Changing a nanobody against a Clostridium helix-turn-helix domain protein

The target, a helix-turn-helix domain protein from Clostridium: MKLCRNLFGDIIKNKRVILNLSQEELVAKLNLLGLEINQSDLSRIESLKRPLYDYELYCFCKILDINIDQFISYDMTTLLSEITMK

The starting nanobody, numbered sequentially rather than by an antibody scheme: EVQLQESGGGLVQAGGSLRLSCAASGSISSAIQIGWYRQAPGKQREVVAVILGADDLNYVDSVKGRFTISRDNAKNTVYLQMNSLKPEDTAVYYCNVRFGGYPSYREWGKGTLVTVSS

Predicted structure:
């Protein structure tokens, strides 16, 4: 069984690096939006070690210019099957 | 499990060009991120370029205008066209593909060595 409560941490990391932002710079931008996380939280999000909540994803997408509708064709049937099988 | 194999590296003089290939053992048409990464001696592996979704091309500043990432879904192959090569581009280059299911970091392959001489 695979439990995945963080579908986008790897993409978040790549966009951050491509935009030439340190983790601390991204944390600062998130904090200005009102999302209270620290650099350790971000590190765990990017390494898929921590859940990523929907309101957090919204903030990341806004700051990092991530167009989430590019992933609408994402096959959720396989993912949901893996989650429900435990 | 889709396996990836990098090729196309070699020795080239500064200003030259190389095209790297990454052959996949299965379909990559559903990939949500396709990327090239590189690791220079003594440095950590770093992202070079990614395709997000179908056609959102993203490059680190050091390669913009010189490198082009692309894919050919019919051939299950990812490419990195590298032009105007510089000695600082010397590294082992790796590809990686992320599918829409469970996010996982695939084991890195052996990569393909690119050496740019002055």
């Amino acid at each position: 069984m695979k439990l995945c409560r963080n579908l986008f941490g790897d993409i978040i990391k790549n966009k951050r690096v491509i935009l030439n932002l340190s983790q601390e710079e991204l944390v600062a931008k998130l904090n200005l939006l009102g999302l209270e996380i620290n650099q350790s939280d971000l590190s765990r999000i990017e390494s898929l070690k921590r859940p990523l909540y929907d309101y957090e994803l919204y903030c990341f997408c806004k700051i990092l210019d991530i167009n989430i509708d590019q992933f609408i064709s994402y096959d959720m049937t396989t993912l949901l099957s893996e989650i429900t099988m435990k | 499990e889709v396996q990836l194999q990098e090729s196309g590296g070699g020795l080239v003089q500064a200003g030259g060009s190389l095209r790297l290939s990454c052959a996949a053992s299965g379909s990559i048409s559903s990939a949500i991120q396709i990327g090239w990464y590189r690791q220079a001696p003594g440095k950590q592996r770093e992202v070079v370029a990614v395709i997000l979704g179908a056609d959102d091309l993203n490059y680190v500043d050091s390669v913009k205008g010189r490198f082009t990432i692309s894919r050919d879904n019919a051939k299950n192959t990812v490419y990195l066209q590298m032009n105007s090569l510089k000695p600082e581009d010397t590294a082992v280059y790796y590809c990686n593909v992320r599918f829409g299911g469970y996010p996982s970091y695939r084991e890195w392959g052996k990569g393909t060595l690119v050496t740019v001489s002055s």

All structures and binding effects here are computed rather than measured, so experiments might show otherwise.

What do Gly53Ile and Asp56Gln do in the binder's CDR2 loop? They are predicted to weaken binding greatly. Gly53 originally grazes target Gln70 and Phe71, and Asp56 rests against that glutamine. The variant cannot be placed reliably on the target, so contacts do not explain the loss.

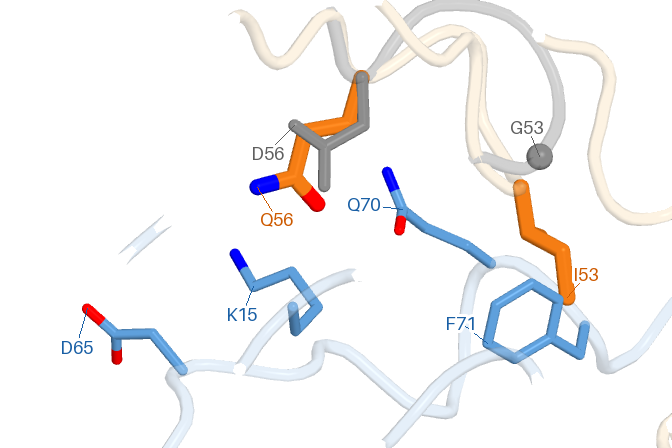
Gly53Ile and Asp56Gln overlaid on the earlier pose, with old side chains gray, new ones orange, and target Lys15, Asp65, Gln70 and Phe71 blue. Here and below, any dashes link polar atoms that lie close in one sampled model; the text counts only contacts that most of the models share.

How about Asp56Gly with Tyr105Lys in CDR3? Predicted binding is weaker. Glycine gives up most of the contact with target Gln70, and lysine loses the tyrosine's packing against target Leu48. Binder Tyr102 also loses its hydrogen bond to the backbone of target Lys2. Either change could be responsible.

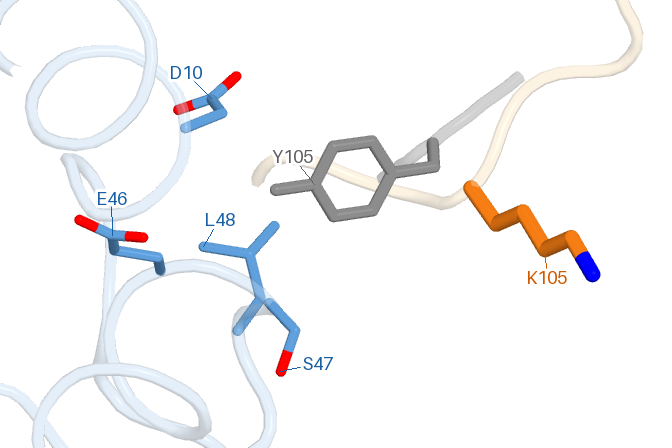
Tyr105Lys with target Asp10, Glu46, Ser47 and Leu48.

What happens when Ser30Asn in CDR1 accompanies Gly53Ile? The variant ranks far lower. Ser30 has no lasting target contact to lose, and no dependable pose emerges to explain the result. Suspicion falls on Gly53Ile, shared with the first variant, though it has not been tested alone.

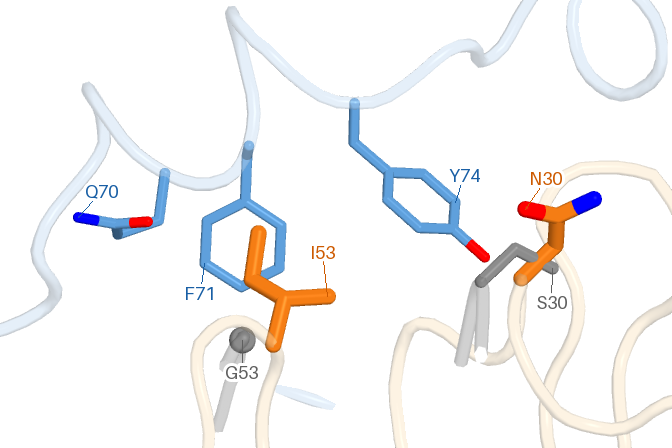
Ser30Asn and Gly53Ile with target Gln70, Phe71 and Tyr74.

And Gly53Ile with its neighbor Ala54Lys? This pair is predicted to impair binding. Ile53 settles against target Asp69 and Gln70, and Lys54 brushes that aspartate, where alanine made no steady contact. Binder Tyr102 again loses its bond to target Lys2, so the added packing may come at a cost elsewhere. The starting sequence remains the working design.

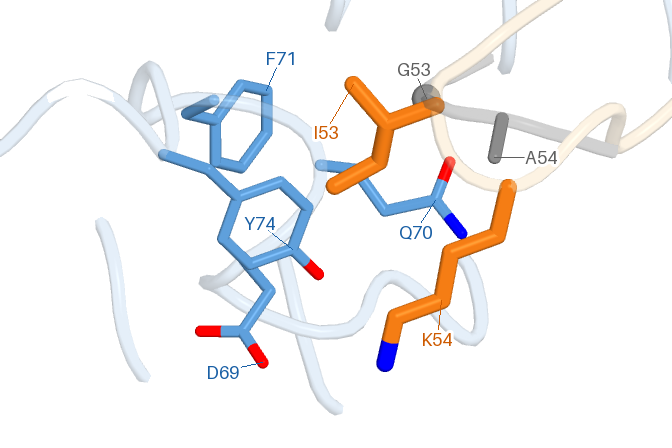
Gly53Ile and Ala54Lys with target Asp69, Gln70, Phe71 and Tyr74.

What comes of Asp56Gln together with Pro103Ser and Tyr105Arg in CDR3? They are predicted to improve binding, and all three enter the working design. Longer than aspartate and able to donate hydrogen bonds, Gln56 reaches the backbone of target Asp65 and Asn67. Ser103 trades proline's packing against target Cys4, Leu7 and Leu48 for hydrogen bonds to target Glu82, while Arg105 keeps the contact with target Leu48. The binder's backbone also gains bonds to target Gln70 and Tyr74. This wider polar network plausibly explains the gain.

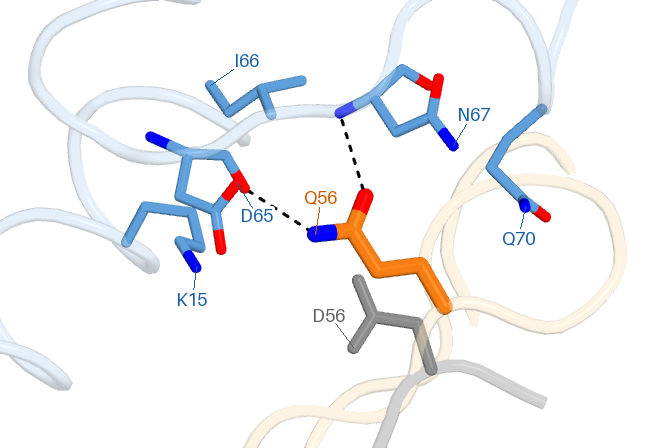
Asp56Gln with target Asp65, Ile66, Asn67 and Gln70.

How do Ala54Lys and the CDR3 change Gly100Leu fare? The variant ranks higher and becomes the working design. Gly100 only skims target Leu7, Met76 and Leu79, whereas leucine nestles against them. Lys54 keeps the backbone hydrogen bonds that alanine made to target Gln70 and Tyr74. Covering the hydrophobic patch seems the likelier cause, although the changes are not separated.

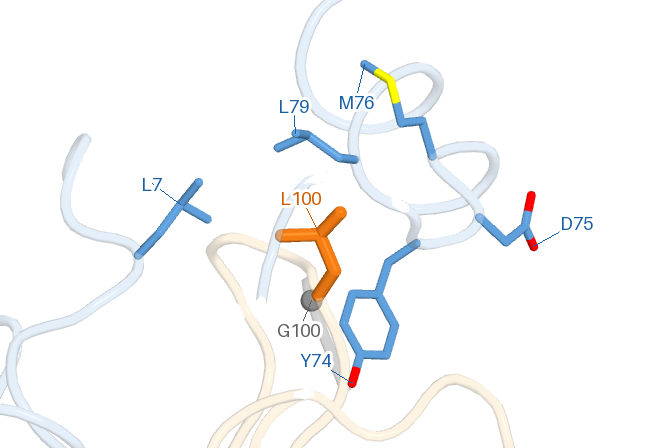
Gly100Leu with target Leu7, Tyr74, Met76 and Leu79.

What about Ser30Asn with Asn58Ser in CDR2? Predicted binding is stronger, and both changes are carried forward. Where serine hardly reached target Tyr74, Asn30 lies against it and hydrogen bonds to the backbone of target Asp75. The smaller Ser58 retains the hydrogen bond to target Lys15 and contact with target Ile18, which binder Val50 now also meets. The extra reach at position 30 may be what helps.

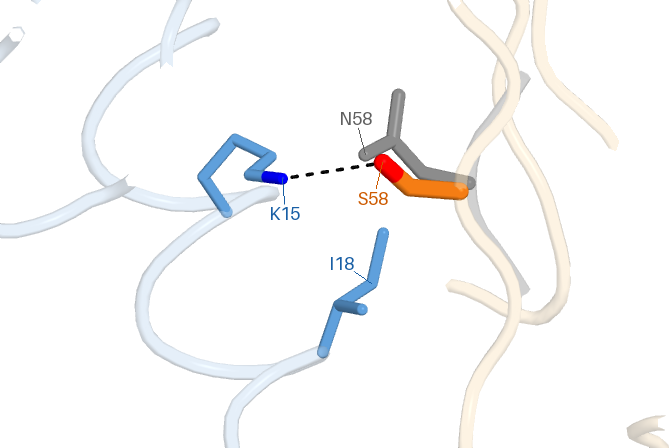
Asn58Ser with target Lys15 and Ile18.

What follows from Tyr59Gly in CDR2 and Tyr102Thr in CDR3? They are predicted to diminish binding sharply. Position 59 only grazes target Ile18 either way. Tyr102, however, lies against target Leu3, Arg5, Asn6, Leu7, Leu79 and Ile83, and its backbone bonds to target Glu82. Threonine keeps just a faint touch on that glutamate, suggesting that the large ring matters.

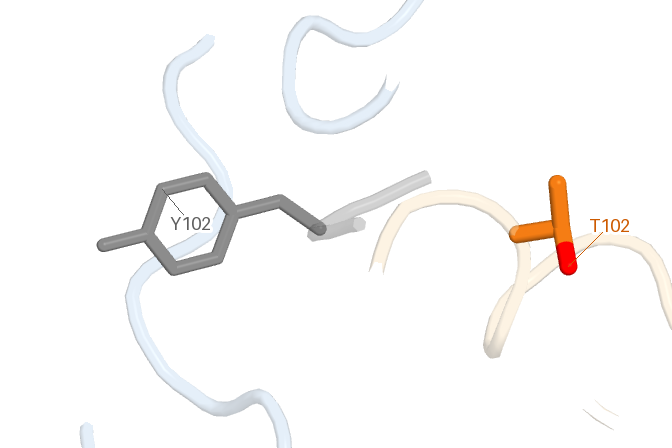
Tyr102Thr, with the old binder overlaid on the new pose and no target residue near enough to draw.

How does CDR2 respond to Gln56Tyr and Ser58Gln? Predicted binding is much weaker. Tyr56 still meets target Gln70 but lacks the bonds to the backbone of target Asp65 and Asn67. Gln58 touches target Lys15 and Ile18 without serine's hydrogen bond to the lysine. Packing apparently does not replace these polar links.

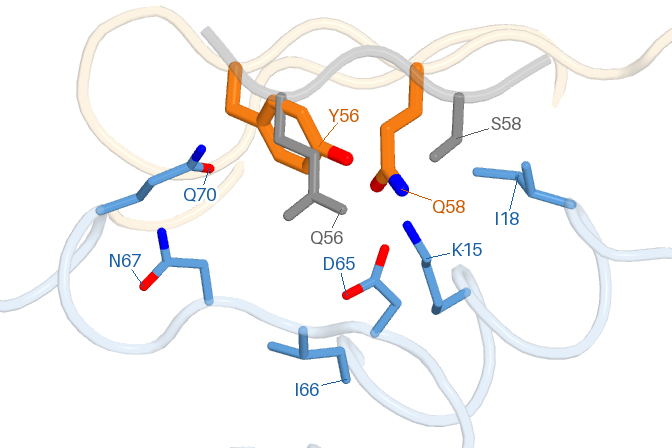
Gln56Tyr and Ser58Gln with target Lys15, Ile18, Asp65, Asn67 and Gln70.

Where do Leu52Gly in CDR2 and Ser103Arg leave the binder? It ranks far lower, with no trustworthy pose. In the working design, Leu52 sits against target Ile11, Lys15 and Phe71, and Ser103 bonds to target Glu82. Stripping away a hydrophobic side chain and enlarging a small polar one could both hurt, but there are no new contacts to check.

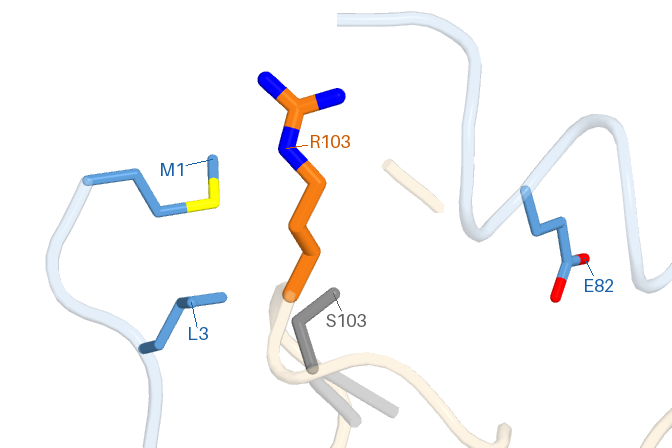
Ser103Arg with target Met1, Leu3 and Glu82.

What is the effect of Leu52Phe with Tyr102Lys? The pair is predicted to weaken binding. Phe52 keeps target Ile11 and Lys15 but exchanges target Phe71 for Asn14 and Ile18. Lys102 loses the tyrosine's broad packing and only skims target Thr78 and Glu82. A positive charge near that glutamate seems a poor substitute for the ring.

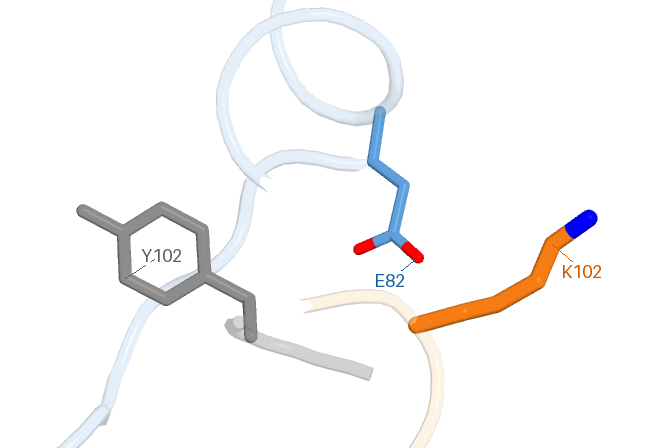
Tyr102Lys with target Glu82, the old binder overlaid on the new pose.

What if Leu52Ile, Gly53Ile and Ser103Pro come together? Predicted binding is about the same, and the working design stays as it is. Ile52 keeps target Ile11 and Lys15 but lets go of Phe71. Ile53 replaces glycine's backbone bond to target Tyr74 with packing against target Phe8, Ile68, Gln70 and Phe71. Proline, which has neither a hydroxyl nor a backbone NH, loses the bonds to target Glu82. Gains and losses may cancel.

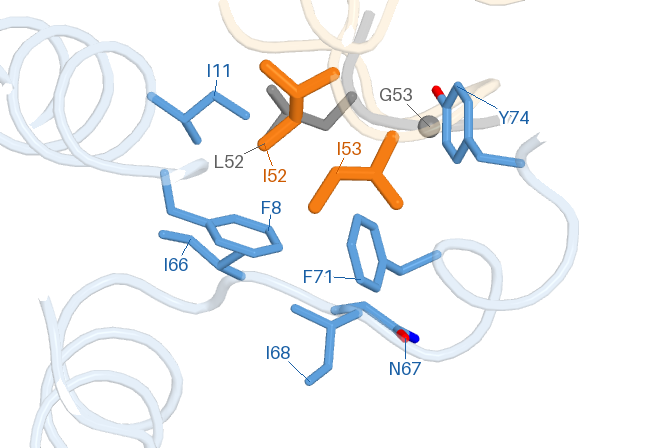
Leu52Ile and Gly53Ile with target Phe8, Ile11, Ile68 and Phe71.

How does Ile32Phe in CDR1 do alongside Gln56Val? They are predicted to impair binding severely. Phe32 keeps isoleucine's contacts with target Ile11, Phe71 and Tyr74 and adds target Phe8. Valine's side chain cannot hydrogen bond, and the links to target Asp65 and Asn67 vanish. That loss echoes Gln56Tyr, though crowding by the ring may also contribute.

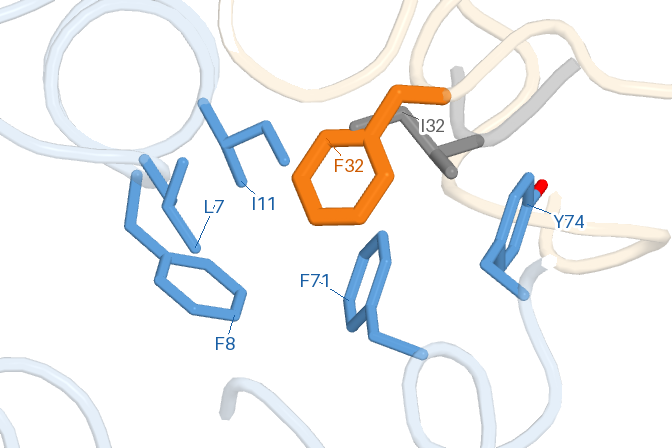
Ile32Phe with target Phe8, Ile11, Phe71 and Tyr74.

What do the charged residues of Ser58Asp and Ser103Arg bring? The variant ranks much lower. Asp58 turns the hydrogen bond with target Lys15 into a salt bridge, while binder Leu52 loses contact with that lysine. Arg103 scarcely meets target Glu82, to which serine was bonded. Matching opposite charges appears insufficient when the fit suffers.

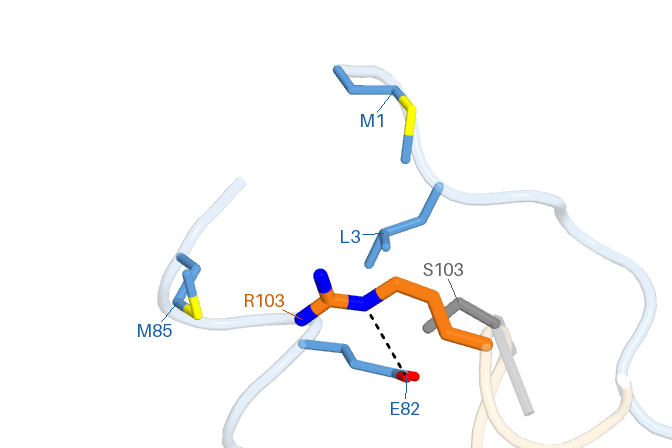
Ser103Arg with target Met1, Leu3, Glu82 and Met85.

And the hydrophobic swaps Ile32Val and Leu52Phe? Predicted binding is far weaker. Val32 touches the same target residues as isoleucine, while Phe52 again leaves target Phe71 for Asn14 and Ile18. Binder Asn30 loses its hold on target Asp75. A looser CDR1 fit is possible, but the contacts do not fully explain so large a drop.

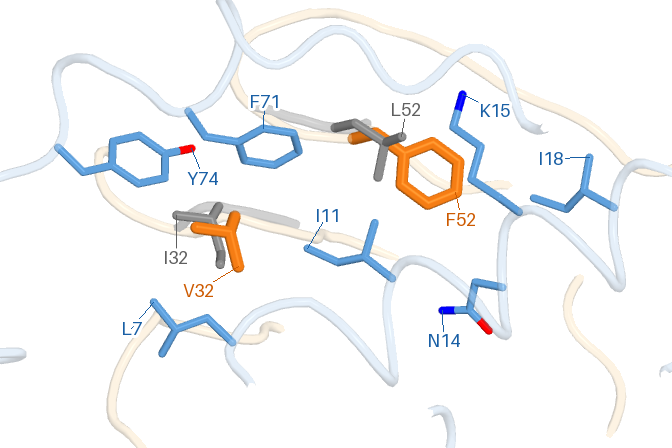
Ile32Val and Leu52Phe with target Ile11, Asn14, Ile18, Phe71 and Tyr74.

What results from Ile32Met, Gly53Gln and Tyr102Asp? Together they are predicted to diminish binding greatly. Met32 preserves isoleucine's contacts, and Gln53 swaps a backbone bond to target Tyr74 for packing there and a hydrogen bond to target Ser73. Asp102 makes no lasting contact, perhaps repelled by target Glu82. Losing the tyrosine is the likeliest cause, consistent with the threonine and lysine variants.

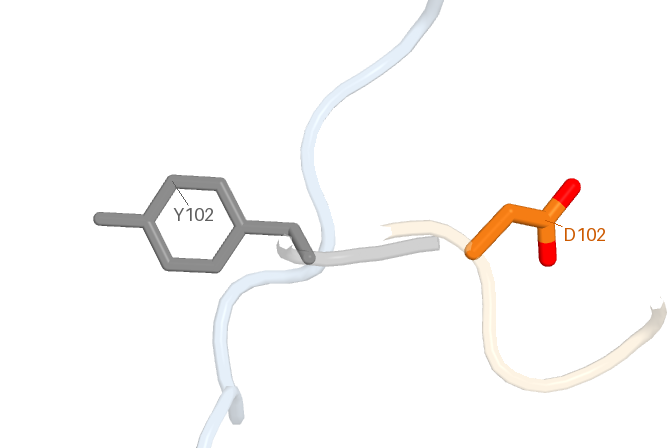
Tyr102Asp, with the old binder overlaid on the new pose and no target residue near enough to draw.

What do Leu52Ile and Gly53Ile do with Ser103 left in place? They are predicted to boost binding and join the working design. Ile52 again gives up target Phe71, while Ile53 fills in against target Phe8, Ile68, Gln70 and Phe71, a largely hydrophobic surface suited to isoleucine. This seems to outweigh lost CDR2 hydrogen bonds to target Asp65 and Gln70. The earlier variant with this pair differs only by Ser103Pro, so serine is favored over proline there. Gly53Ile ranked lower in its early pairings, suggesting that its value depends on the surrounding residues.

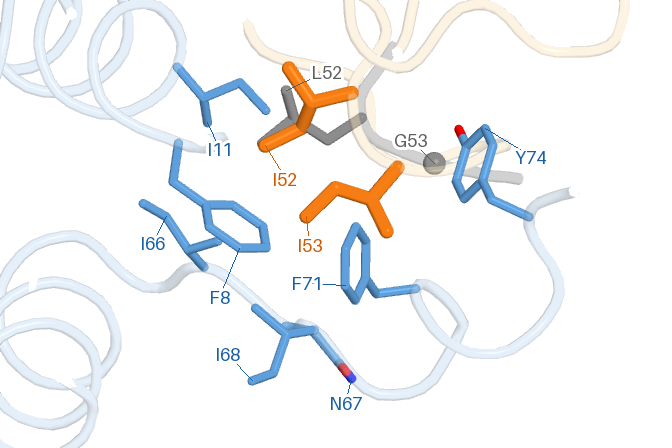
Leu52Ile and Gly53Ile with target Phe8, Ile11, Ile68, Phe71 and Tyr74.

How about Ser58Gln with Arg98Ala in CDR3? This variant ranks far lower. Arg98 forms a salt bridge with target Asp10 and a hydrogen bond to the backbone of target Leu7, and alanine makes neither. Gln58 keeps a bond to target Lys15 but leaves target Ile18. The missing arginine probably matters, although both variants carrying Ser58Gln fare badly.

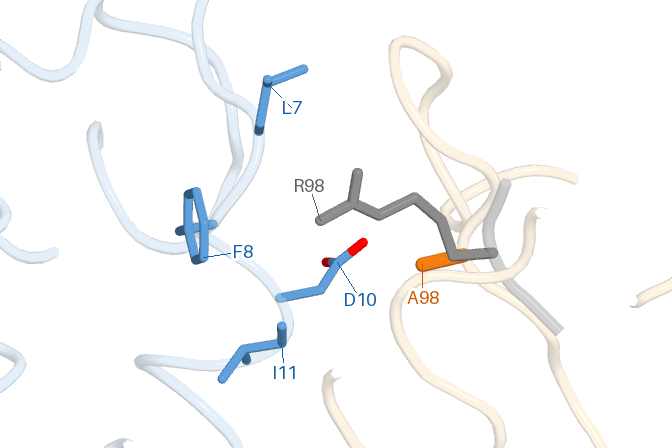
Arg98Ala with target Leu7, Phe8, Asp10 and Ile11.

What happens with Asn30Thr and Ile52Glu? Predicted binding is much weaker, and the variant has no reliable placement. In the working design, Asn30 bonds to the backbone of target Asp75, and Ile52 rests against target Ile11 and Lys15. Burying a charge beside that target isoleucine could be costly, and threonine may lack asparagine's reach, but both ideas are conjecture.

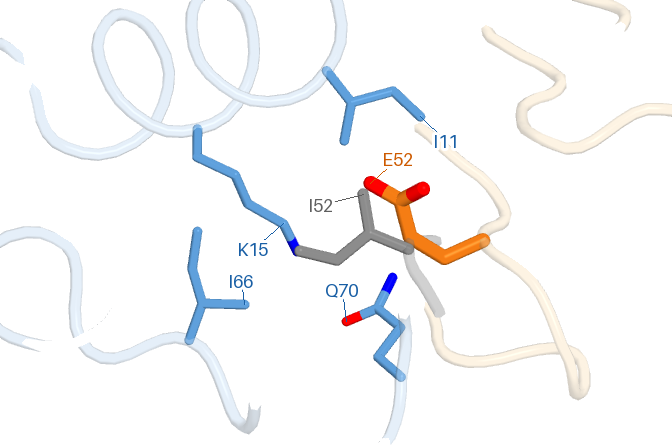
Ile52Glu with target Ile11, Lys15, Ile66 and Gln70.

Which design ranks highest overall? It carries Ser30Asn, Leu52Ile, Gly53Ile, Ala54Lys, Asp56Gln, Asn58Ser, Gly100Leu, Pro103Ser and Tyr105Arg. Its predicted binding is far stronger than that of the starting nanobody, and its interface is modelled with confidence.

Its sequence: EVQLQESGGGLVQAGGSLRLSCAASGSISNAIQIGWYRQAPGKQREVVAVIIIKDQLSYVDSVKGRFTISRDNAKNTVYLQMNSLKPEDTAVYYCNVRFLGYSSRREWGKGTLVTVSS

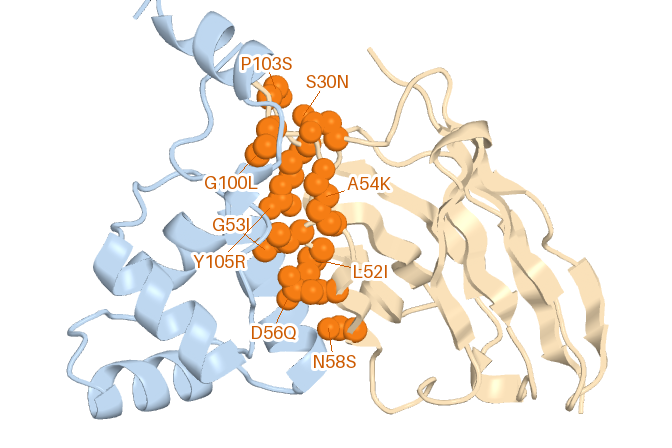
The final complex, with the target pale blue, the binder pale orange and side chains that differ from the start as orange spheres.

What does this target want from a binder? The predictions favor aliphatic side chains over its hydrophobic surface: isoleucines at binder positions 32, 52 and 53 around target Phe8, Ile11, Ile68 and Phe71, and leucine at 100 against target Leu7. They also favor tyrosine at 102, near the target's N-terminus and Glu82. Binder valines 47, 50 and 60 cover target Ile18, and binder Gln33 and Tyr37 bond to target Asn14, though none of these was varied.

Around that core, the predictions favor polar side chains of suitable length: Asn30 for the backbone of target Asp75, Gln56 for that of target Asn67, Ser58 for target Lys15, Arg98 for target Asp10 and serine at 103. They disfavor glycine, glutamate or phenylalanine at 52, tyrosine or valine at 56, glutamine or aspartate at 58, arginine or proline at 103, and replacing binder Ile32, Arg98 or Tyr102. Because the changes came in groups, most of these preferences are inferences.